# Fitting a nanobody to the kinase RdoA

A loop phenylalanine, flanked by helices, was the landmark of this site on RdoA, a Ser/Thr protein kinase (MazF antagonist) from an unclassified Paenibacillus. The binder was a nanobody. Every structure and binding effect described here was computed, not measured.

Target sequence, possibly a single domain: MDRLLDECQYSWYAEDIAIQLYYLLYVFGEDSKSERKVQYELFIKHFEQGYTEDGRHMPEGWKDQLGLFLRLREIIVFVGMHQSWDLSQPDDWTRDFLRDSRMRITKGVSLIDEF

Starting nanobody: EVQLVESGGGLVQPGGSLRLSCAASDYTFSISVMGWYRQAPGKGREFVAAITSGGFTNYADSVKGRFTISRDNSKNTVYLQMNSLRAEDTAVYYCAAVPSSDDPPAYWGQGTQVTVSS

Predicted complex (target, then binder):
């Protein structure tokens, strides 16, 4: 398989992968860092196996690329919730979710920056 | 707006089995992630299992080997097969779904009670 063509294909899919990872970690993931790290590692192993099946290597800087897309997706979701959801009486999950998102957005970090 | 309807909860003896279902309505087939959380009285919400549209599954350590998540895209339905149930599995089980890649965070069902008691 042509390496240049495959890199373009995987680079084009990187946002879609990061979107799945965002929801797995931020919405469905465990609250603890150790459990989120395990979930992240299992997902990345699954993705890497598909990408490297033909002897290719993960692109240089791939983790930074995912971190960037995770930060972008968090901003999109945060803004979307404020535009579309009734936040006057949020339940505990929504309140904690938005508080944590605001903190990460303000600091310019993603969940995976500490892995 | 997506609506989620859970079913399959109930009272079961230790060692028994239950199968939970969650059907999504008013929805495209492009569901990115579906999953299950549970909440026991006096405890925080605990992750149980999730499945992506691509078939990747993830489980909490406490349920690995006993619970199996699956989905039927033709029915827009996610399932949780729960085997070898224990008293500590007693909780309200909530279905969650992300209806598309550009939507806000997951929608939640009303929950279904699972009680494991002799």
């Amino acid at each position: 398989m042509d390496r240049l063509l495959d890199e373009c294909q995987y680079s084009w899919y990187a946002e879609d992968i990061a979107i799945q990872l965002y929801y797995l970690l931020y919405v469905f993931g465990e609250d603890s860092k150790s459990e989120r790290k395990v979930q992240y590692e299992l997902f990345i192993k699954h993705f890497e196996q598909g990408y490297t099946e033909d002897g290719r290597h993960m692109p240089e800087g791939w983790k930074d690329q995912l971190g960037l897309f995770l930060r972008l997706r968090e901003i999109i979701v945060f803004v979307g919730m404020h535009q579309s959801w009734d936040l006057s009486q949020p339940d505990d999950w929504t309140r904690d979710f938005l508080r944590d998102s605001r903190m990460r957005i303000t600091k310019g970090v993603s969940l995976i920056d500490e892995f | 707006e997506v609506q989620l309807v859970e079913s399959g909860g109930g009272l079961v003896q230790p060692g028994g089995s239950l199968r939970l279902s969650c059907a999504a309505s008013d929805y495209t087939f492009s569901i990115s992630v579906m999953g299950w959380y549970r909440q026991a009285p006096g405890k925080g919400r605990e992750f149980v299992a999730a499945i992506t549209s691509g078939g990747f599954t993830n489980y909490a350590d406490s349920v690995k080997g006993r619970f199996t998540i699956s989905r039927d895209n033709s029915k827009n339905t996610v399932y949780l097969q729960m085997n070898s149930l224990r008293a500590e599995d007693t909780a309200v089980y909530y279905c969650a779904a992300v209806p598309s890649s550009d939507d806000p965070p997951a929608y939640w069902g009303q929950g279904t009670q699972v009680t494991v008691s002799s």

Numbering is sequential along each chain, not by an antibody scheme. Mutations always belong to the binder, and each candidate was built on the reference, meaning the best design so far.

## 1. T52I, P99V, D102Y

T52 in CDR2 lay against target Q20 and L24. In CDR3, P99 had no lasting contact and D102 grazed target R73. With these mutations present, the predicted hold on the target stayed about the same, so the reference stood. I52 kept only target Q20, and the CDR3 replacements remained peripheral, probably explaining the lack of effect.

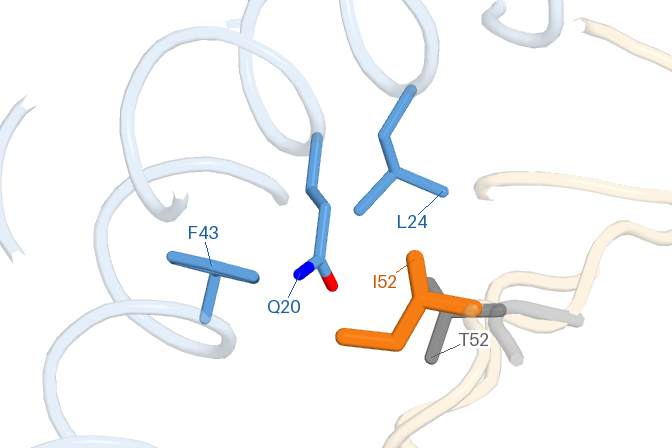
T52I beside target Q20, L24 and F43, with the old side chain gray, the new one orange and target residues blue. Here and below, any dashes link polar atoms that lie close in one sampled model; the description keeps to bonds found in a majority of the models.

## 2. G35D, A96Y, S101V

G35 in CDR1 skimmed target F28, the landmark phenylalanine. In CDR3, A96 sat against that ring and S101 made a backbone hydrogen bond to target R73. The mutations weakened predicted binding and were dropped. No reliable pose emerged, but a charge and a bulky ring may have crowded the space for F28.

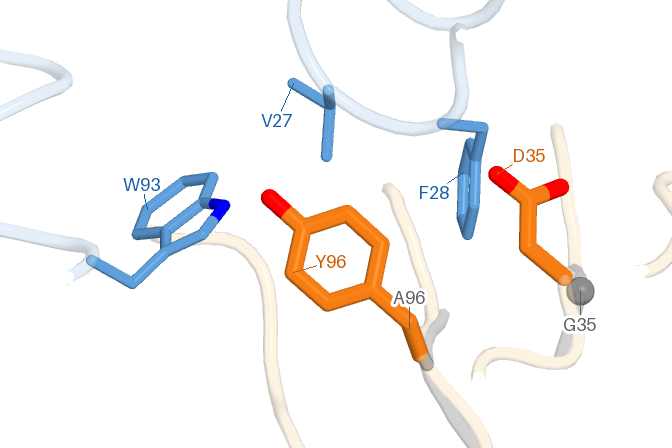
A96Y and G35D, laid onto the reference pose, with target V27, F28 and W93.

## 3. G35R, T52L

G35 bordered target F28, while T52 met target Q20 and L24. Once both were mutated, the modelled interaction was undermined, and the reference stayed. The pose was uncertain. Arginine seemed the likelier culprit, placing a long, charged side chain where glycine had none.

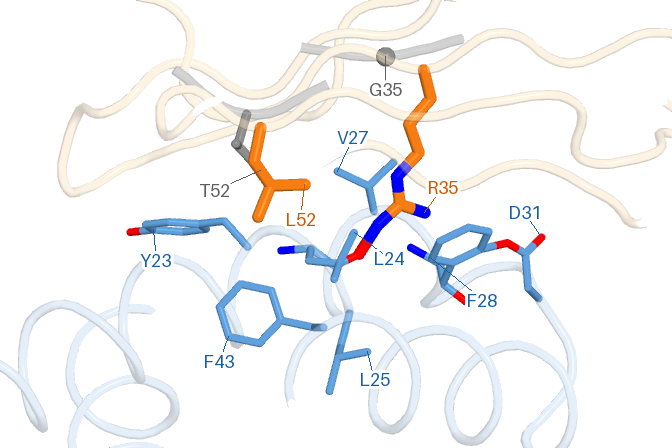
G35R and T52L with target Y23, L24, F28 and F43.

## 4. V33G, G35T, N58D

V33 in CDR1 touched target F28, G35 lay at that ring's edge, and N58 in CDR2 rested on target Q39. Predicted affinity following the mutations turned out lower, and they were discarded. No dependable pose was found, though removing a side chain at 33 while adding one at 35 could have spoiled the fit around F28.

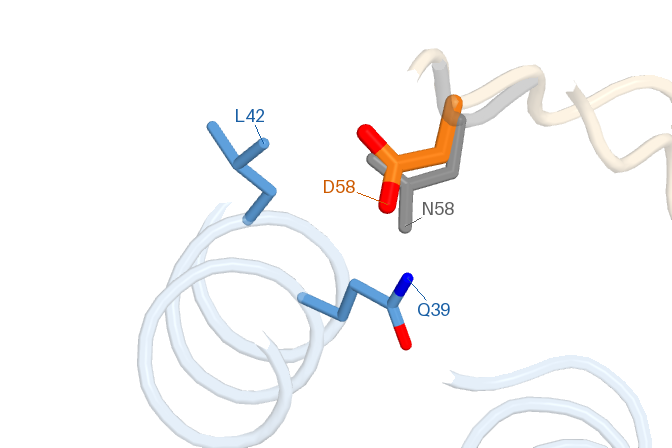
N58D, laid onto the reference pose, with target Q39 and L42.

## 5. V33K, A106V

V33 leaned on target F28, and A106 in CDR3 brushed target W85. Placed in the reference, the pair shifted predicted binding unfavorably and was not kept. The binder's placement was unresolved, but lysine's charge may have suited the hydrophobic surroundings poorly.

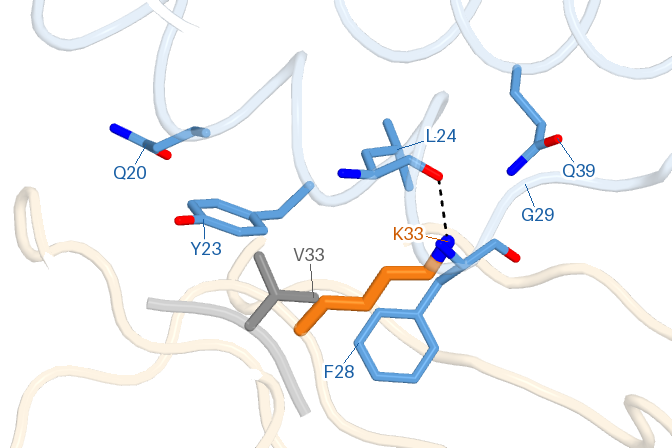
V33K with target Q20, Y23, L24 and F28.

## 6. G35E, T52I, D103E

G35 adjoined target F28, T52 contacted target Q20 and L24, and D103 in CDR3 had no regular partner. The set was predicted to be detrimental to binding and was rejected. No trustworthy pose resulted. Since T52I had been tolerated in candidate 1, suspicion fell mainly on another charge at 35.

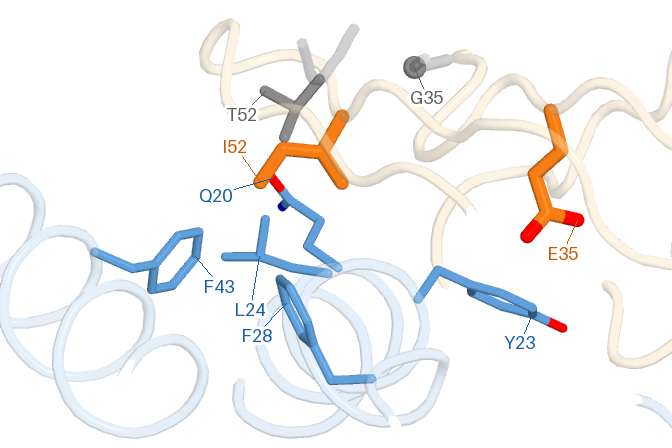
T52I and G35E with target Q20, L24, F28 and F43.

## 7. V33L, F56H, D103P

V33 met target F28, F56 in CDR2 nestled among target L24, L42, F43 and H46, and D103 lacked a stable contact. With these mutations, the predicted hold loosened, leaving the reference in place. The pose was unclear. Histidine may have been too polar for that patch, though leucine's bulk or proline's rigidity could also have hurt.

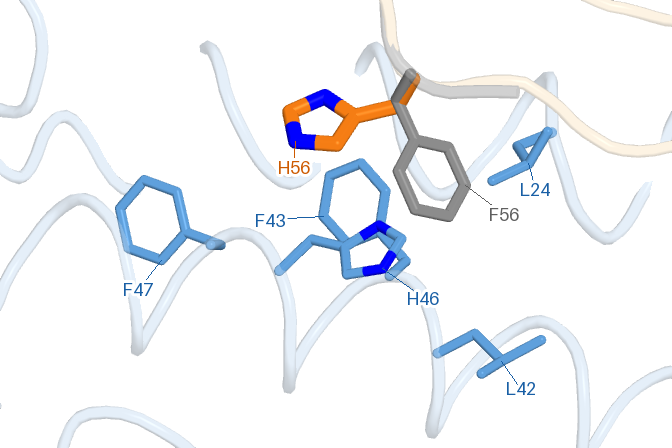
F56H with target L24, L42, F43 and H46.

## 8. M34Y, P105T, A106W

M34 in CDR1 grazed target F28. In CDR3, P105 lay on target V77, M81 and W85, and A106 just reached W85. The mutations greatly strengthened predicted binding, and this became the reference.

W106 spread across target Y23, V27, W85 and W93, while T105 met target G80 and M81 and Y34 had no lasting contact. Binder R45 also gained target W93, D103 a backbone hydrogen bond to target R73, and P104 a contact with target I76. Filling an aromatic pocket with tryptophan was the most plausible explanation, although that mutation was never tested alone.

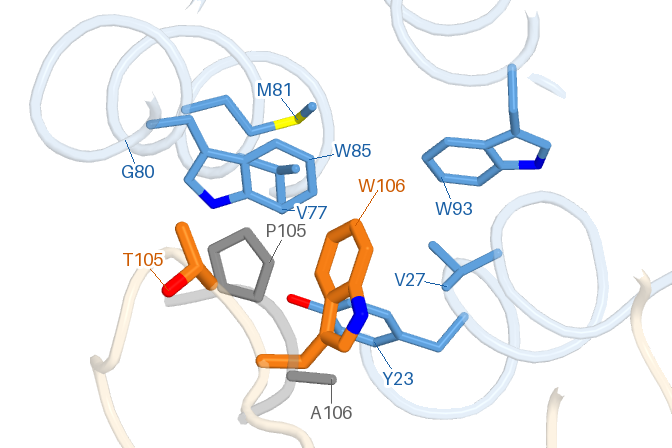
P105T and A106W, with the old binder laid onto the new pose, among target Y23, V27, M81, W85 and W93.

## 9. V33A, Y34M

V33 now touched target Q20 and F28, while Y34 had no consistent partner. Once both were mutated, the computed interaction was weakened, and the reference stood. A33 kept only target F28, which M34 skimmed. Binder T52 gained a hydrogen bond to target Q20, and N58 reached target L24. The contacts did not clearly explain the loss; tyrosine may have supported the binder's own structure.

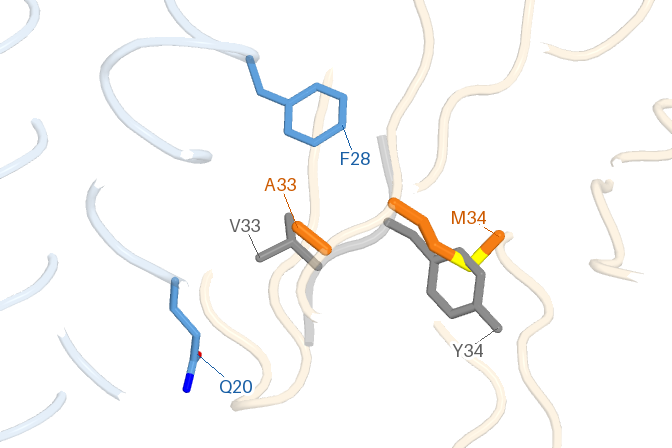
V33A and Y34M with target Q20 and F28.

## 10. G35S, N58I

G35 sat at the margin of target F28, and N58 hydrogen-bonded to target Q39. Predicted affinity came out far lower, so neither mutation was kept. S35 pressed on target F28, I58 met target L24, and the pose shifted, costing binder R45 its salt bridge to target D91. Isoleucine could not replace asparagine's hydrogen bond, and even serine may have been too large at 35.

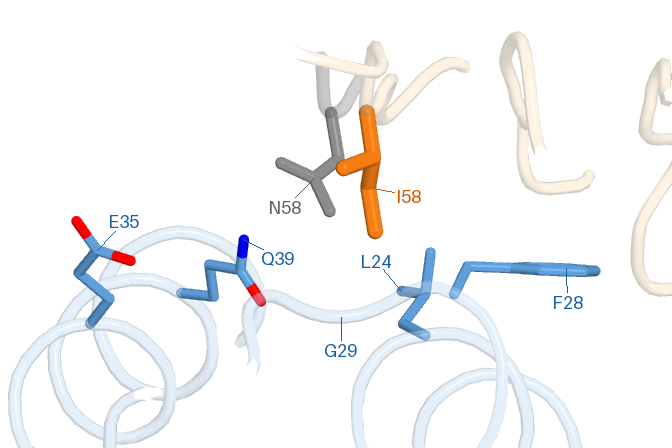
N58I with target L24, F28 and Q39.

## 11. S32Q, G54H, A96W

S32 in CDR1 brushed target I19 and Q20, G54 in CDR2 brushed target H46, and A96 touched target F28. Placed in the reference, the mutations moved predicted binding unfavorably and were dropped. Q32 and H54 both hydrogen-bonded to target Q20, H54 met the target's F47, and W96 covered target V27 and F28. However, binder N58 lost its bond to target Q39, and T105 left target G80. The added bulk may have unsettled the existing fit.

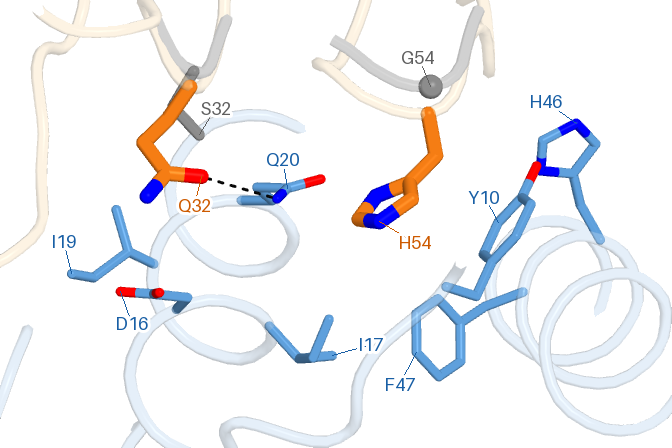
G54H and S32Q with target I19, Q20, H46 and F47.

## 12. T52L, S101T, P104N

T52 rested on target L24. In CDR3, S101 grazed target I19 and R73, and P104 lay against target I76 and G80. The combination was predicted to benefit binding and became the reference.

L52 reached target Q20 and F43, while T101 and N104 made little contact. Binder D103 gained a salt bridge to target R73, a backbone hydrogen bond to target Y23 and a contact with target I19. Removing proline may have let CDR3 settle, and leucine plausibly suited the hydrophobic F43. Its presence here also pointed to G35R as the problem in candidate 3.

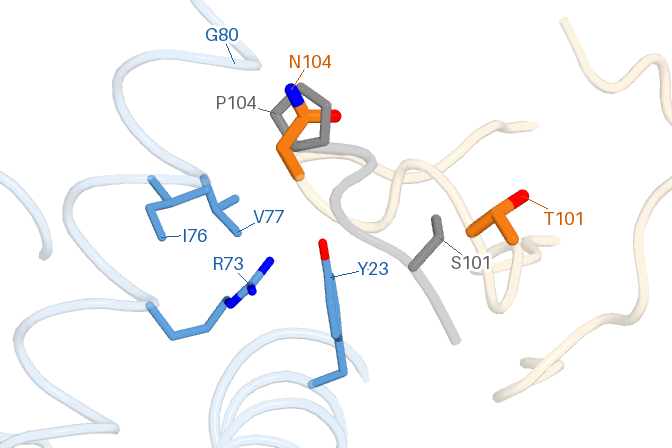
P104N and S101T with target Y23, R73, I76, V77 and G80.

## 13. F56Y, V98T, T105Y

F56 occupied the patch around target F43, V98 in CDR3 touched target Y23 and F28, and T105 hydrogen-bonded to target Y23 and W85. With these mutations, the predicted hold loosened sharply, and the reference remained. Y56 added a hydrogen bond to target F43's backbone, T98 kept its neighbors, and Y105 traded its bonds for one to target S84. Losing threonine's bonds at 105 and putting a hydroxyl between aromatic rings at 98 were both plausible costs.

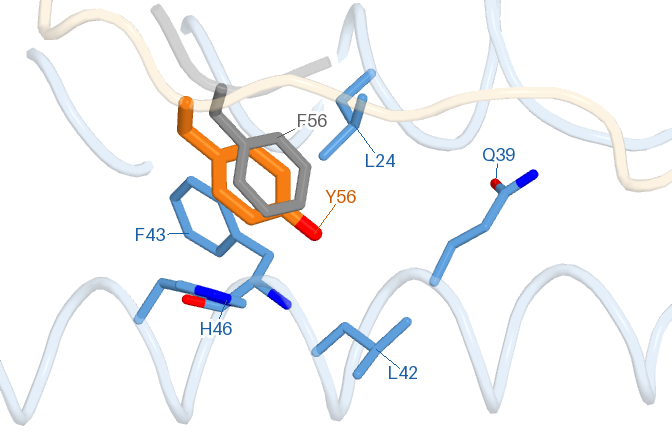
F56Y with target L24, L42, F43 and H46.

## 14. V33A, G55E

V33 contacted target F28, and G55 in CDR2 had no regular partner. The pair strengthened predicted binding and was carried forward as the reference. A33 still touched target F28, and E55 found no lasting contact, but binder L52 gained target L24 and framework A60 gained target E30. Alanine may have allowed closer seating. Because V33A also appeared in the weaker candidate 9, either context mattered or Y34M had caused that loss.

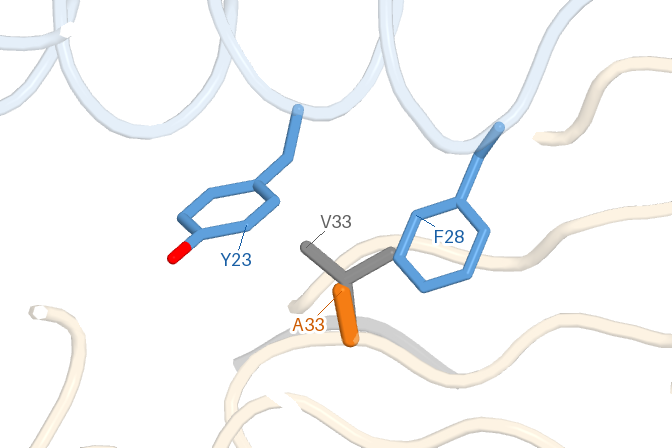
V33A with target Y23 and F28.

## 15. Y34L, A50T, L52V

Y34 skimmed target F28, A50 in CDR2 sat against it, and L52 spanned target Q20, L24 and F43. Once these were mutated, the modelled interaction was badly undermined, and the candidate was discarded. L34 and T50 stayed beside target F28, but V52 no longer reached target F43, and binder N58 lost its bond to F28's backbone. Valine was probably too short, and threonine may have crowded the ring.

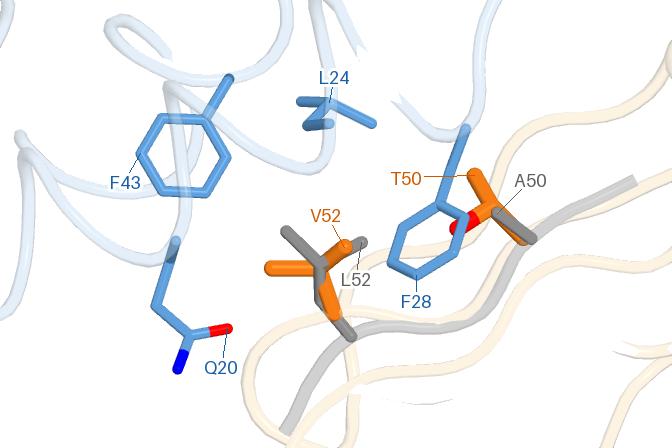
L52V and A50T with target Q20, L24, F28 and F43.

## 16. G54R, F56Y, N104D

G54 grazed target H46, F56 filled the neighboring patch, and N104 lightly touched target Y23 and the stretch from R73 to M81. Predicted affinity turned out lower, so the reference stayed. R54 and D104 made only glancing contacts, and Y56 again bonded to target F43's backbone. Binder D103 lost its salt bridge to target R73 and its bond to target Y23, perhaps disturbed by a second negative charge next door.

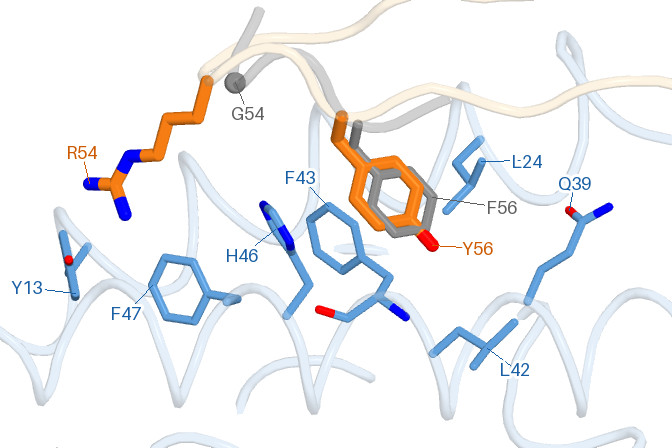
F56Y and G54R with target Y13, L24, L42, F43 and H46.

## 17. Y34E, L52Y, S53F

Y34 bordered target F28, L52 met target Q20, L24 and F43, and S53 in CDR2 hydrogen-bonded to that Q20. In the reference, these mutations shifted predicted binding very unfavorably and were rejected. E34 remained marginal, F53 touched target Q20 without bonding, and Y52 left target F43 to bond with the backbone of target Y23 and L24. Binder N58 lost target Q39. The larger rings may have displaced CDR2, and glutamate may have disturbed the fold.

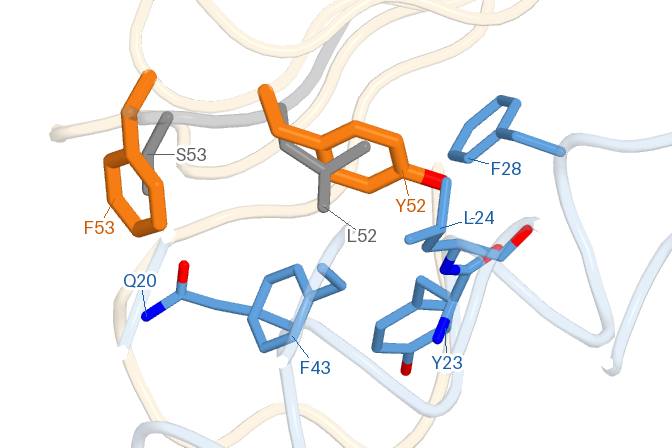
L52Y and S53F with target Q20, Y23, L24, F28 and F43.

## 18. L52F, V98I

L52 lay across target Q20, L24 and F43, and V98 against target Y23 and F28. The pair was predicted to be detrimental to binding and was not kept. F52 added target Y23 and F28, and I98 retained its partners. Binder Y37 moved from target W93 toward V27 and F28, while A33 lost target F28 and A60 lost target E30. The larger side chains probably overfilled the space.

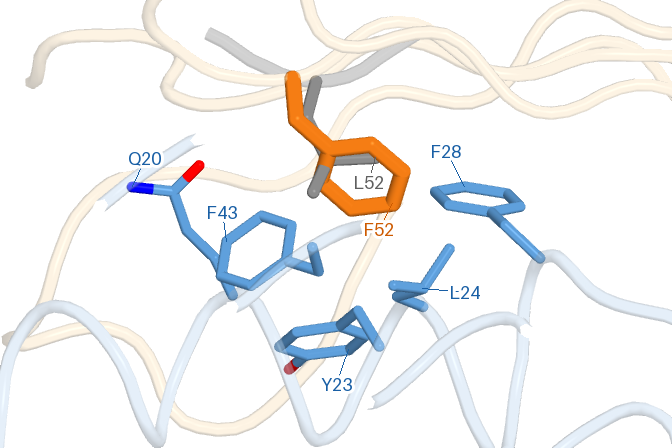
L52F with target Q20, Y23, L24, F28 and F43.

## The final design

Candidate 14 was the best overall, with a confidently modelled interface and far stronger predicted binding than the start. It carried V33A, M34Y, T52L, G55E, S101T, P104N, P105T and A106W.

Final nanobody: EVQLVESGGGLVQPGGSLRLSCAASDYTFSISAYGWYRQAPGKGREFVAAILSGEFTNYADSVKGRFTISRDNSKNTVYLQMNSLRAEDTAVYYCAAVPSTDDNTWYWGQGTQVTVSS

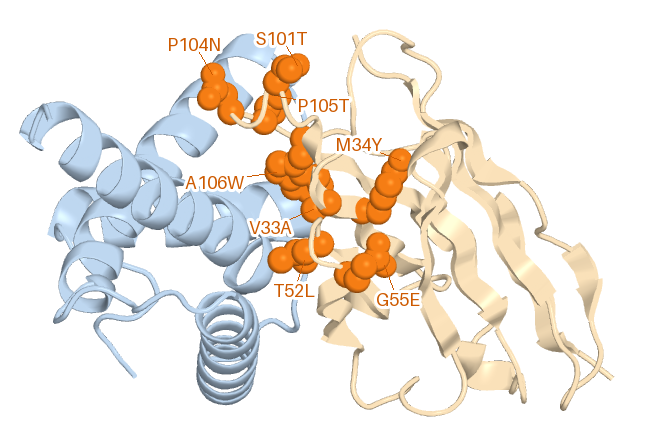
The final complex, with the target pale blue, the binder pale orange and side chains that differ from the start as orange spheres.

## What this target wants from a binder

The predictions favored room for target F28: small binder residues at 33, 50 and 96, glycine at 35, and V98 and framework F47 alongside. They favored tryptophan at 106 against target Y23, V27, W85 and W93, leucine at 52 reaching target F43, and phenylalanine at 56 on the adjoining hydrophobic patch.

The favored polar contacts paired binder D103 with target R73, R45 with target D91, N58 with target Q39, S53 with target Q20, and T105 with target Y23 and W85. Tyrosine was preferred at 34 despite little direct contact.

The predictions argued against charge or extra bulk around target F28, aromatic rings at 52, and new contacts gained at the expense of that polar network. Since mutations always came in groups, each single-position preference remains an inference.